Tuning an antibody Fv against SdhE

The target is SdhE from Alphaproteobacteria, an assembly factor that helps attach FAD to succinate dehydrogenase.

Target sequence: MDTRRRKLKFRAWRRGFREMDLLMGSFADQYLDTYDAAQLDQFEALLDLPDWEVFAWLVGQNEVPEDDRSMVLDQLIAFKYAAQAG

Starting Fv: VH: EVQLVQSGAEVKKPGSSVKVSCKASGYTITNFTTHWVRQAPGQGLEWIGEIFSLLDVTNYNQKFKDRATLTVDKSTSTAYMELSSLRSEDTAVYYCARYDFSEPGHYALAIWGQGTLVTVSS VL: DIQMTQSPSSVSASVGDRVTITCKASQGVSNYLAWYQQKPGKSPKLLIYAGNNLASGVPSRFSDSGSGTDFTLTISSLQPEDFATYFCQQSYDSPYTFGGGTKVEIK

The two are predicted to dock like this:
């Protein structure tokens, strides 16, 4: 795993509130190793957006504006994470 | 208004189980973590665990992992904490709580239920 | 587990006094530290989160200072409604442990 992917995974797990840590971090752990440079750019762009805005898209409270849609965001919206208890 | 309302006090015998409910209103319960904390009489606070049902994630304090079960019923907007194999030292007030993220940044537990006293006595 | 050592366990003070309460983590917790106030028979109330951020409706006489492992809650001028028990909590690593509490009593 290269330095860019390691840094992005670290950022994904340190969002500043617990729900987004779990959503973004779990997604990054599952998908980032398979992404090309363009997909990593799309993921990084999501990490730079306000977390409450992205969260509202992920949980279906707000519709994604057409200008903000991306293949990575579509995959994140579809993402489910099952973690083992404790 | 965001609220957490818990079930009433319970008296239980050692070796039995208790299931405390925490009904959420003012938000979609599956979209947020629900945390459980207890406080024995005259004692400090002890974190039991968290559930984030959107991702089917539960995390337990290892002390409770074998006896505690956290669940959410989306249809009734209710979180549950079940504690089995009860002992006298499990006598405590049990709280549910969640973060408030109306503003950016890490929030601690800003919204608390009123607490449920569970008394374990023979 | 990260242990949170809180001191003193109690303090007697008069209205208008400056009160300080310390909380020490057994390892660094960054700014993932919160302070709660609890009155008898009531649920804990969040005072301060993520460093020195006051929760909504909390008076400016409450402040947090410190970082990493050593944190101090300060009440700059104690008011009658401040007589309560205070707890710190780290949210850096599970289990999210609390300090043992500090009871602030009227002198």
């Amino acid at each position: 795993m290269d330095t860019r992917r390691r840094k992005l995974k670290f950022r994904a797990w340190r969002r500043g509130f617990r729900e987004m840590d779990l959503l973004m971090g779990s997604f990054a752990d599952q998908y980032l190793d398979t992404y090309d440079a363009a997909q990593l750019d799309q993921f990084e762009a999501l990490l730079d957006l306000p977390d409450w805005e992205v969260f509202a898209w992920l949980v279906g409270q707000n519709e994604v504006p057409e200008d903000d849609r991306s293949m990575v965001l579509d995959q994140l919206i579809a993402f489910k994470y099952a973690a083992q208890a404790g | 208004e965001v609220q957490l309302v818990q079930s009433g006090a319970e008296v239980k015998k050692p070796g039995s189980s208790v299931k405390v409910s925490c009904k959420a209103s003012g938000y979609t319960i599956t979209n947020f973590t629900t945390h459980w904390v207890r406080q024995a009489p005259g004692q400090g606070l002890e974190w039991i665990g968290e559930i984030f049902s959107l991702l089917d994630v539960t995390n337990y304090n290892q002390k409770f992992k074998d006896r505690a079960t956290l669940t959410v019923d989306k249809s009734t907007s209710t979180a549950y904490m079940e504690l089995s194999s009860l002992r006298s030292e499990d006598t405590a007030v049990y709280y549910c709580a969640r973060y408030d993220f109306s503003e950016p940044g890490h929030y601690a537990l800003a919204i608390w239920g009123q607490g449920t006293l569970v008394t374990v006595s023979s | 587990d990260i242990q949170m050592t809180q001191s003193p366990s109690s303090v007697s003070a008069s209205v208008g006094d400056r009160v300080t309460i310390t909380c020490k983590a057994s390892q660094g917790v960054s700014n993932y530290l919160a302070w709660y106030q609890q009155k008898p028979g009531k649920s804990p109330k969040l005072l301060i989160y993520a460093g020195n951020n006051l929760a909504s409706g909390v008076p400016s006489r409450f402040s947090d200072s410190g970082s990493g492992t050593d944190f101090t809650l300060t009440i700059s001028s104690l008011q009658p409604e401040d007589f309560a028990t205070y707890f710190c909590q780290q949210s850096y690593d599970s289990p999210y442990t609390f300090g043992g509490g500090t009871k602030v009593e009227i002198k």

The site combines a loop and helix spanning Arg14 to Leu23 with nearby hydrophobic residues, including Trp52, Phe55, Val59 and Phe79. Antibody residues are labelled heavy or light and numbered sequentially along each chain; unlabelled residues are the target's. All structures and outcomes here are computed predictions, untested by experiment.

Step 1. The predicted interaction with the target benefits from heavy D56N, V57I and S102G. Heavy Asn56 hydrogen-bonds to the Ala83 backbone, where aspartate had no lasting contact, and the larger heavy Ile57 rests against Leu22, which valine only grazed. Heavy position 102 stays out of contact. Either new interaction could explain the gain, and all three substitutions are kept.

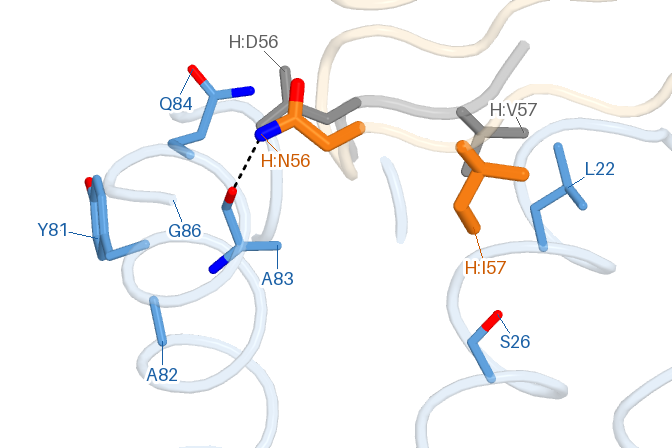
Heavy V57I and D56N, old side chains gray and new orange, with target residues including Leu22 and Ala83 in blue. These views use one predicted model apiece and draw its polar contacts as dashes; only those that persist from model to model count as bonds in the text.

Step 2. Heavy N31L, T33Y and N56L greatly weaken predicted binding, leaving no reliable placement for the antibody. The original residues touched Val59 and hydrogen-bonded to Glu19 and Ala83, respectively. Tyrosine may be too bulky beside Glu19, though its effect is not isolated.

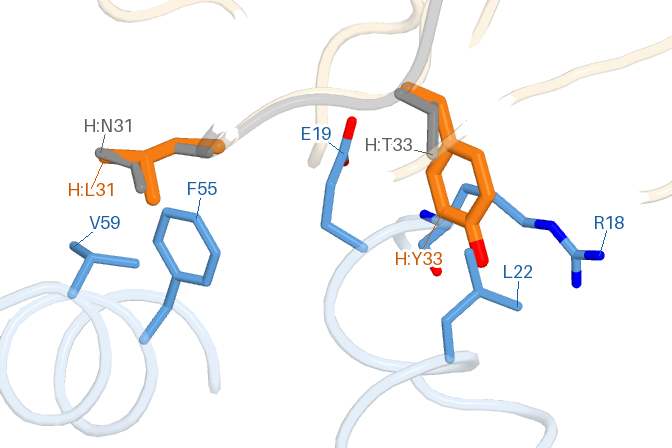
Heavy T33Y and N31L, overlaid on the earlier pose, near Glu19 and Val59.

Step 3. With heavy S53L, predicted binding is enhanced. Neither side chain holds a target contact, but neighboring heavy Leu54 gains a backbone-to-backbone hydrogen bond with Tyr81, while heavy Asn56 loses its bond to Ala83. The benefit is probably indirect, through the shape of CDR-H2. The substitution is carried forward.

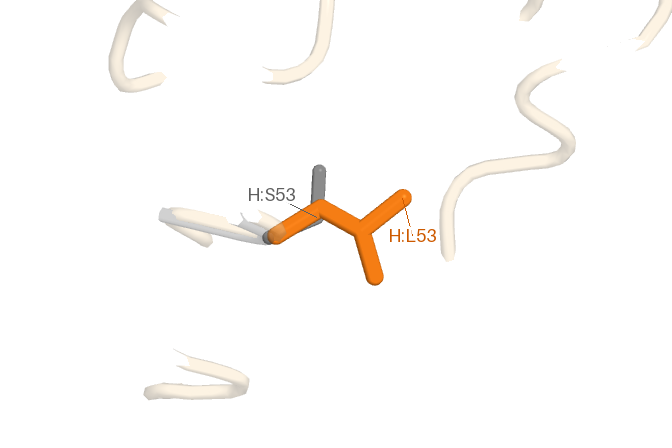
Heavy S53L, with no target residue near enough to draw.

Step 4. The modelled interaction suffers with heavy N31Y. Tyrosine meets Val59 as asparagine did, but heavy Leu54 trades its Tyr81 bond for contact with Gln84, and heavy Leu55 leaves Phe79. The larger ring may shift how CDR-H2 sits.

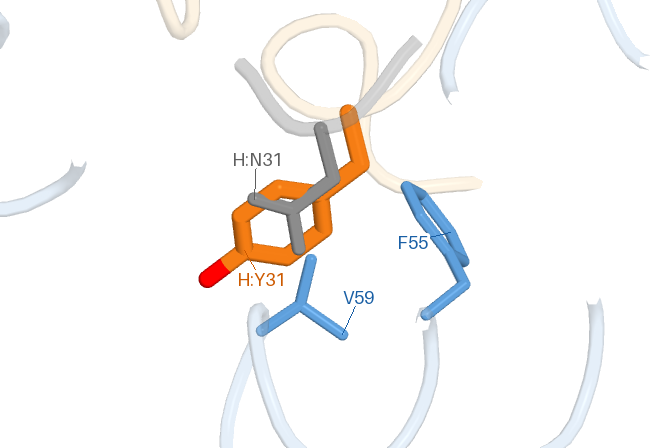
Heavy N31Y beside Phe55 and Val59.

Step 5. Heavy N31V, F52S and F101V sharply weaken predicted binding, and the complex becomes uncertain. Heavy Phe52 had covered Glu19, Leu22 and Leu23, and heavy Phe101 had met Phe17 and Phe55. Smaller side chains plausibly leave these largely hydrophobic patches uncovered.

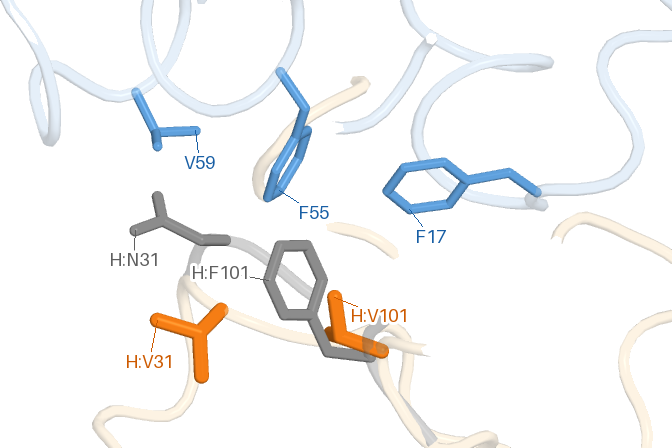
Heavy F101V and N31V, overlaid on the earlier pose, near Phe17, Phe55 and Val59.

Step 6. With heavy H106G, expected binding is diminished. Glycine forms a backbone hydrogen bond with Gly16, which histidine only brushes in the best design so far, but heavy Leu54 again exchanges Tyr81 for Gln84. That exchange, or added loop flexibility, may outweigh the new bond.

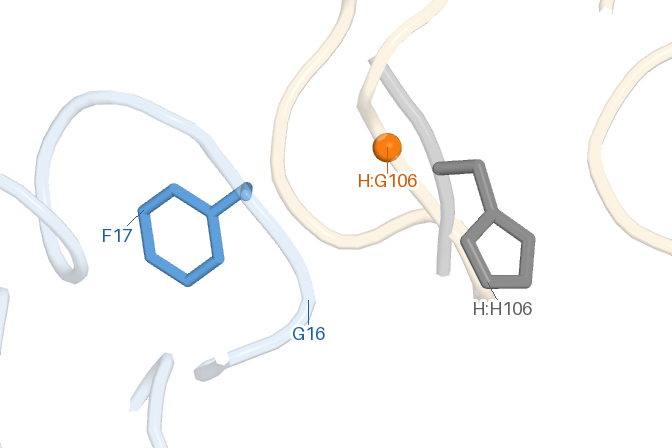
Heavy H106G beside Gly16 and Phe17.

Step 7. The predicted interaction suffers badly with heavy T33A, and no dependable binding geometry emerges. Threonine sat against Glu19 and hydrogen-bonded to it through both backbone and side chain. Alanine lacks the hydroxyl, so this lone substitution points to a small polar anchor that matters greatly.

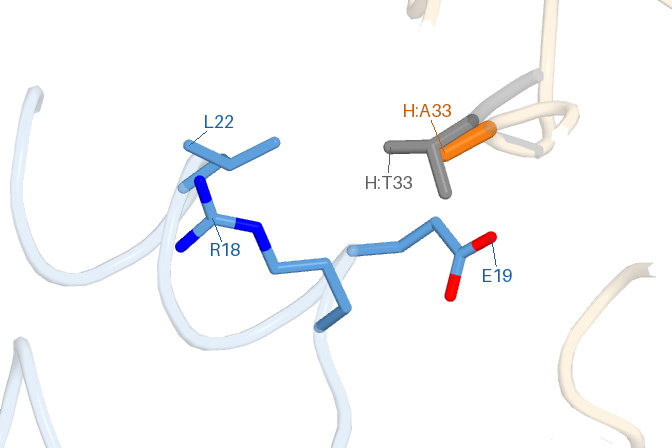
Heavy T33A with Arg18, Glu19 and Leu22.

Step 8. Heavy N31D and L54I greatly weaken computed binding. Heavy Asp31 still touches Val59. Heavy Ile54 keeps Lys80 and gains Gln84, but loses Leu23 and the Tyr81 bond. Branching nearer the backbone may spoil the fit, and a charge beside nonpolar Val59 may add to the cost.

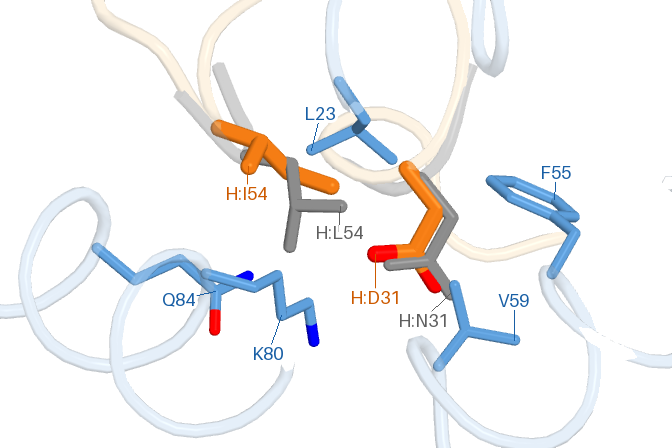
Heavy L54I and N31D with Leu23, Val59, Lys80 and Gln84.

Step 9. With heavy F101Y and P104V plus light Y92I, predicted binding is much diminished. Heavy Phe101 had lain against Phe17 and Phe55, while heavy Pro104 and light Tyr92 only skimmed Gly16 and Arg14, respectively. The variant cannot be placed reliably, so the contacts leave the cause open.

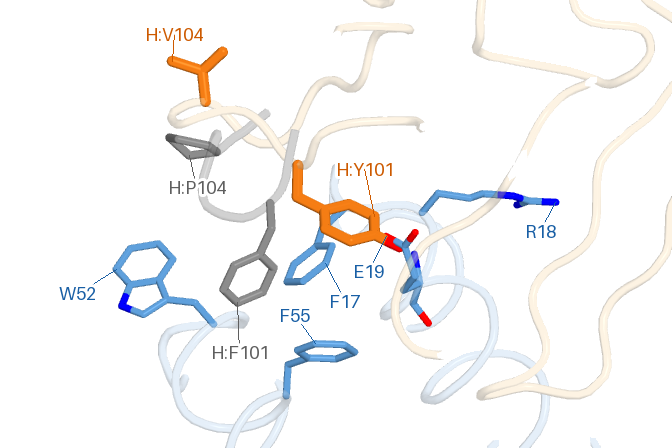
Heavy F101Y and P104V, overlaid on the earlier pose, near Phe17, Trp52 and Phe55.

Step 10. The modelled interaction suffers severely with heavy F52K, G105V and Y107D, yielding no trustworthy arrangement. Heavy Tyr107 had spanned Gly16 to Arg18 and hydrogen-bonded to Asp21 and the Gly16 backbone. Aspartate there could repel Asp21, while lysine seems a poor replacement for the ring over Leu22 and Leu23.

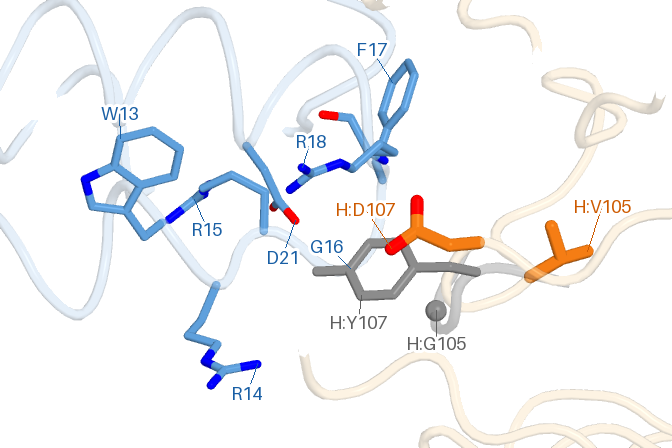
Heavy Y107D and G105V, overlaid on the earlier pose, near Gly16, Phe17, Arg18 and Asp21.

Step 11. Heavy N31Q weakens predicted binding. Glutamine retains Val59, but the Tyr81 bond and Phe79 contact disappear, as with tyrosine. Heavy Tyr107 also leaves Arg18 and bonds to the Arg15 backbone. Even modest extra length here appears to disturb the other loops.

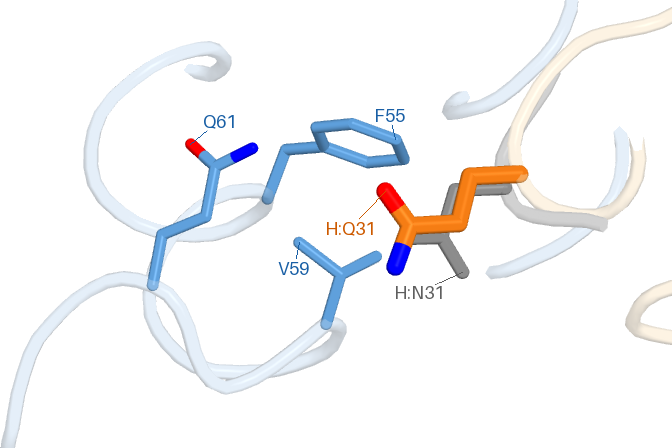
Heavy N31Q with Phe55, Val59 and Gln61.

Step 12. With heavy G105P and light S94L, computed binding is enhanced. Light Leu94 reaches Arg18, where serine had no stable contact. Heavy Pro105 gives up glycine's faint touch on Gly16 but may stiffen CDR-H3. Heavy Tyr99 gains Phe17 and light Tyr32 bonds to the Arg14 backbone, although heavy Tyr107 loses Arg18 and its bonds to Gly16 and Asp21. Both substitutions are kept, and neither can be credited alone.

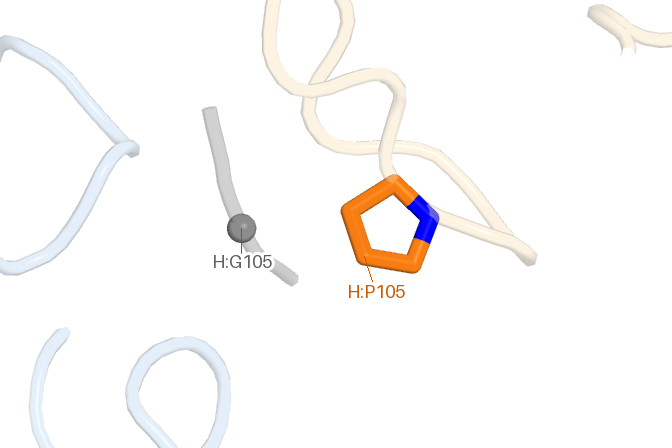
Heavy G105P, with the old binder overlaid on the new pose and no target residue near enough to draw.

Step 13. The predicted interaction suffers greatly with heavy T33R and Y99M, and the docking becomes unreliable. The threonine bonded to Glu19 is gone, as is the ring against Phe17 and Arg18. Arginine could complement Glu19 in charge, but may be too long or too near Arg18.

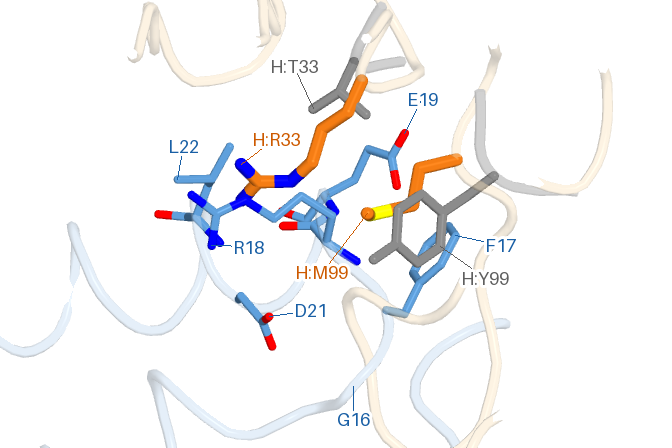
Heavy T33R and Y99M, overlaid on the earlier pose, near Phe17, Arg18 and Glu19.

Step 14. Heavy N31F, F32Y and F101P weaken modelled binding. The first two retain their partners, but heavy Pro101 loses Phe17, Trp52 and Phe55, and the contacts gained in step 12 vanish. Lost aromatic packing is a likely contributor.

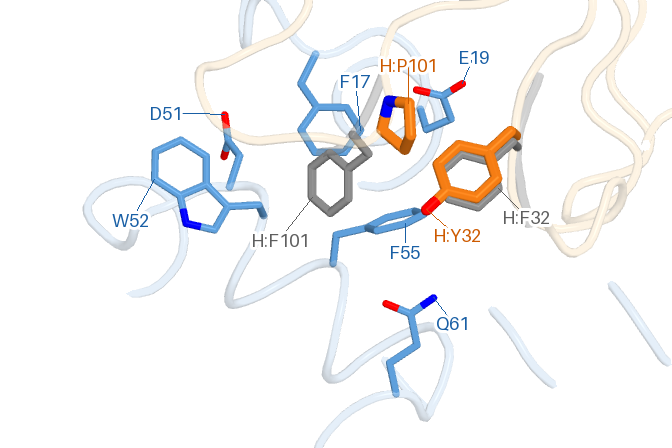
Heavy F101P and F32Y with Phe17, Glu19, Trp52 and Phe55.

Step 15. With heavy T33Y, E50L and L54M, expected binding is strongly diminished, with no convincing complex. The substitutions remove the hydroxyl bonded to Glu19 and the salt bridge to Arg18, and alter the residue against Leu23 and Lys80. Leaving adjacent target charges without these partners is probably costly.

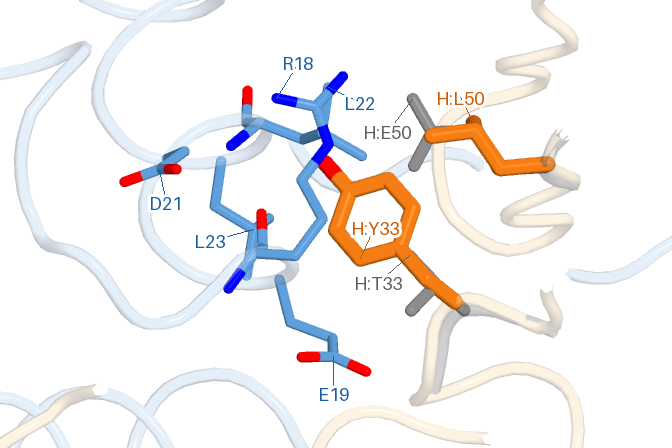
Heavy T33Y and E50L, overlaid on the earlier pose, near Arg18 and Glu19.

Step 16. The computed interaction suffers with heavy L53P, Y99D and F101P. Heavy Asp99 bonds to the Arg18 backbone, but gives up tyrosine's packing and brings negative charge near Glu19. Heavy Pro101 keeps only Phe17, and heavy Pro53 loses a glancing contact with Gln84. Repulsion and reduced packing may outweigh the new bond and heavy Tyr107's restored bond to Asp21.

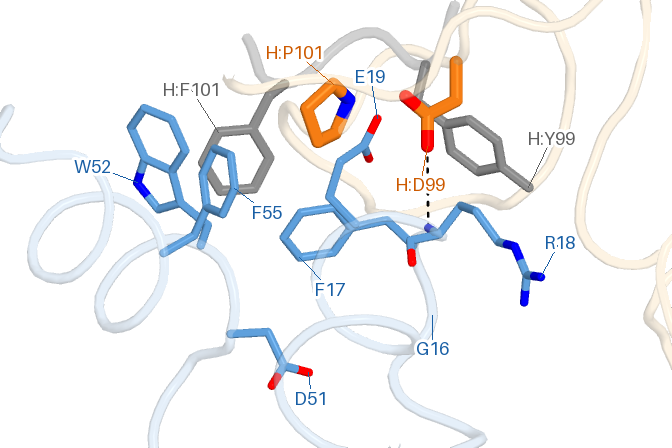
Heavy Y99D and F101P with Phe17, Arg18, Glu19, Trp52 and Phe55.

Step 17. Heavy F101Y has essentially no effect on predicted binding. Tyrosine keeps Phe17 and hydrogen-bonds to Glu19, apparently offsetting the loss of Trp52 and Phe55 and of contacts from heavy Tyr99 and light Leu94. This hints that it was not solely responsible in step 9. The best design so far retains phenylalanine.

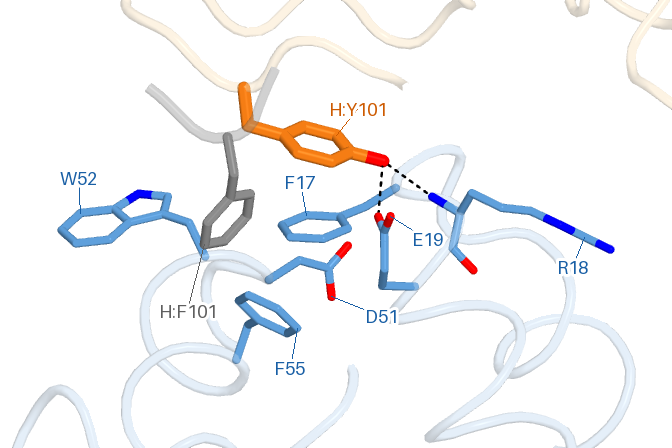
Heavy F101Y with Phe17, Glu19, Trp52 and Phe55.

Step 18. With heavy N31A and E50D plus light Y32Q, predicted binding is greatly diminished and the antibody's position is unresolved. The shorter aspartate may not reach Arg18, glutamine lacks the ring that lay against Arg14 and Gly16, and alanine offers Val59 less surface. Their effects cannot be separated.

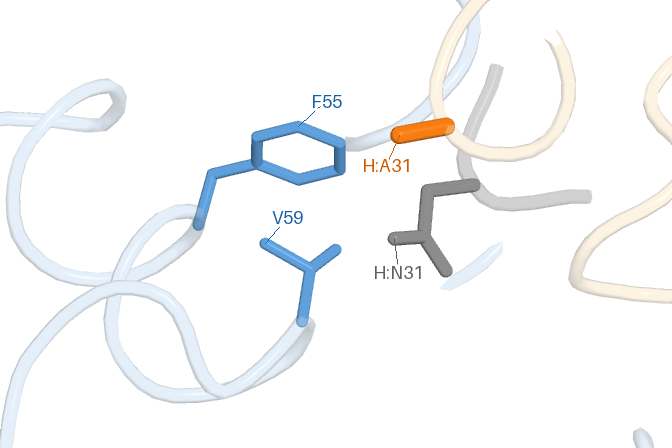
Heavy N31A beside Phe55 and Val59.

The best design overall comes from step 12 and carries heavy S53L, D56N, V57I, S102G and G105P with light S94L. It is predicted to bind far better than the start, with moderate confidence in its interface.

Final Fv: VH: EVQLVQSGAEVKKPGSSVKVSCKASGYTITNFTTHWVRQAPGQGLEWIGEIFLLLNITNYNQKFKDRATLTVDKSTSTAYMELSSLRSEDTAVYYCARYDFGEPPHYALAIWGQGTLVTVSS VL: DIQMTQSPSSVSASVGDRVTITCKASQGVSNYLAWYQQKPGKSPKLLIYAGNNLASGVPSRFSDSGSGTDFTLTISSLQPEDFATYFCQQSYDLPYTFGGGTKVEIK

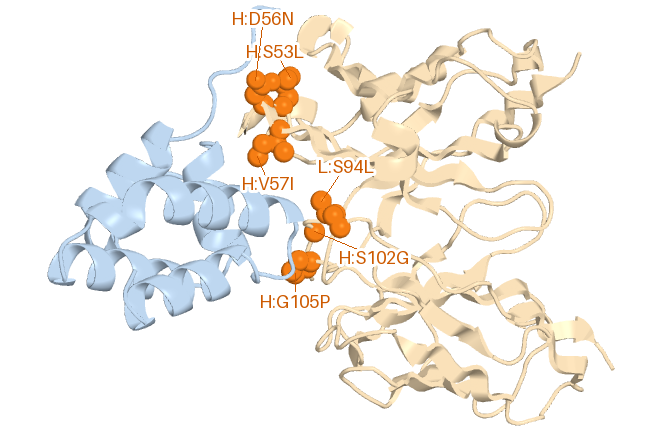
The final complex, target pale blue and binder pale orange, with side chains that differ from the start as orange spheres.

Against SdhE, the predictions favor closely fitted polar partners for the central charges: heavy Thr33 for Glu19, the best-supported requirement, and heavy Glu50 for Arg18. Around them they favor aromatic rings at heavy 32, 52, 99, 101 and 107, with either phenylalanine or tyrosine at heavy 101. Aliphatic heavy Leu54, Leu55 and Ile57 cover the Leu22 and Leu23 patch, light Leu94 flanks Arg18, and light Tyr32, Tyr92 and Asp93 engage Arg14. Residues with little direct contact, such as heavy Leu53, can also help.

The predictions disfavor replacing heavy Thr33, enlarging heavy Asn31 or putting glycine at heavy 106. On the less direct evidence of combined substitutions, they also disfavor changing heavy Glu50 and swapping interface rings for small or charged side chains, especially acids near Glu19 or Asp21.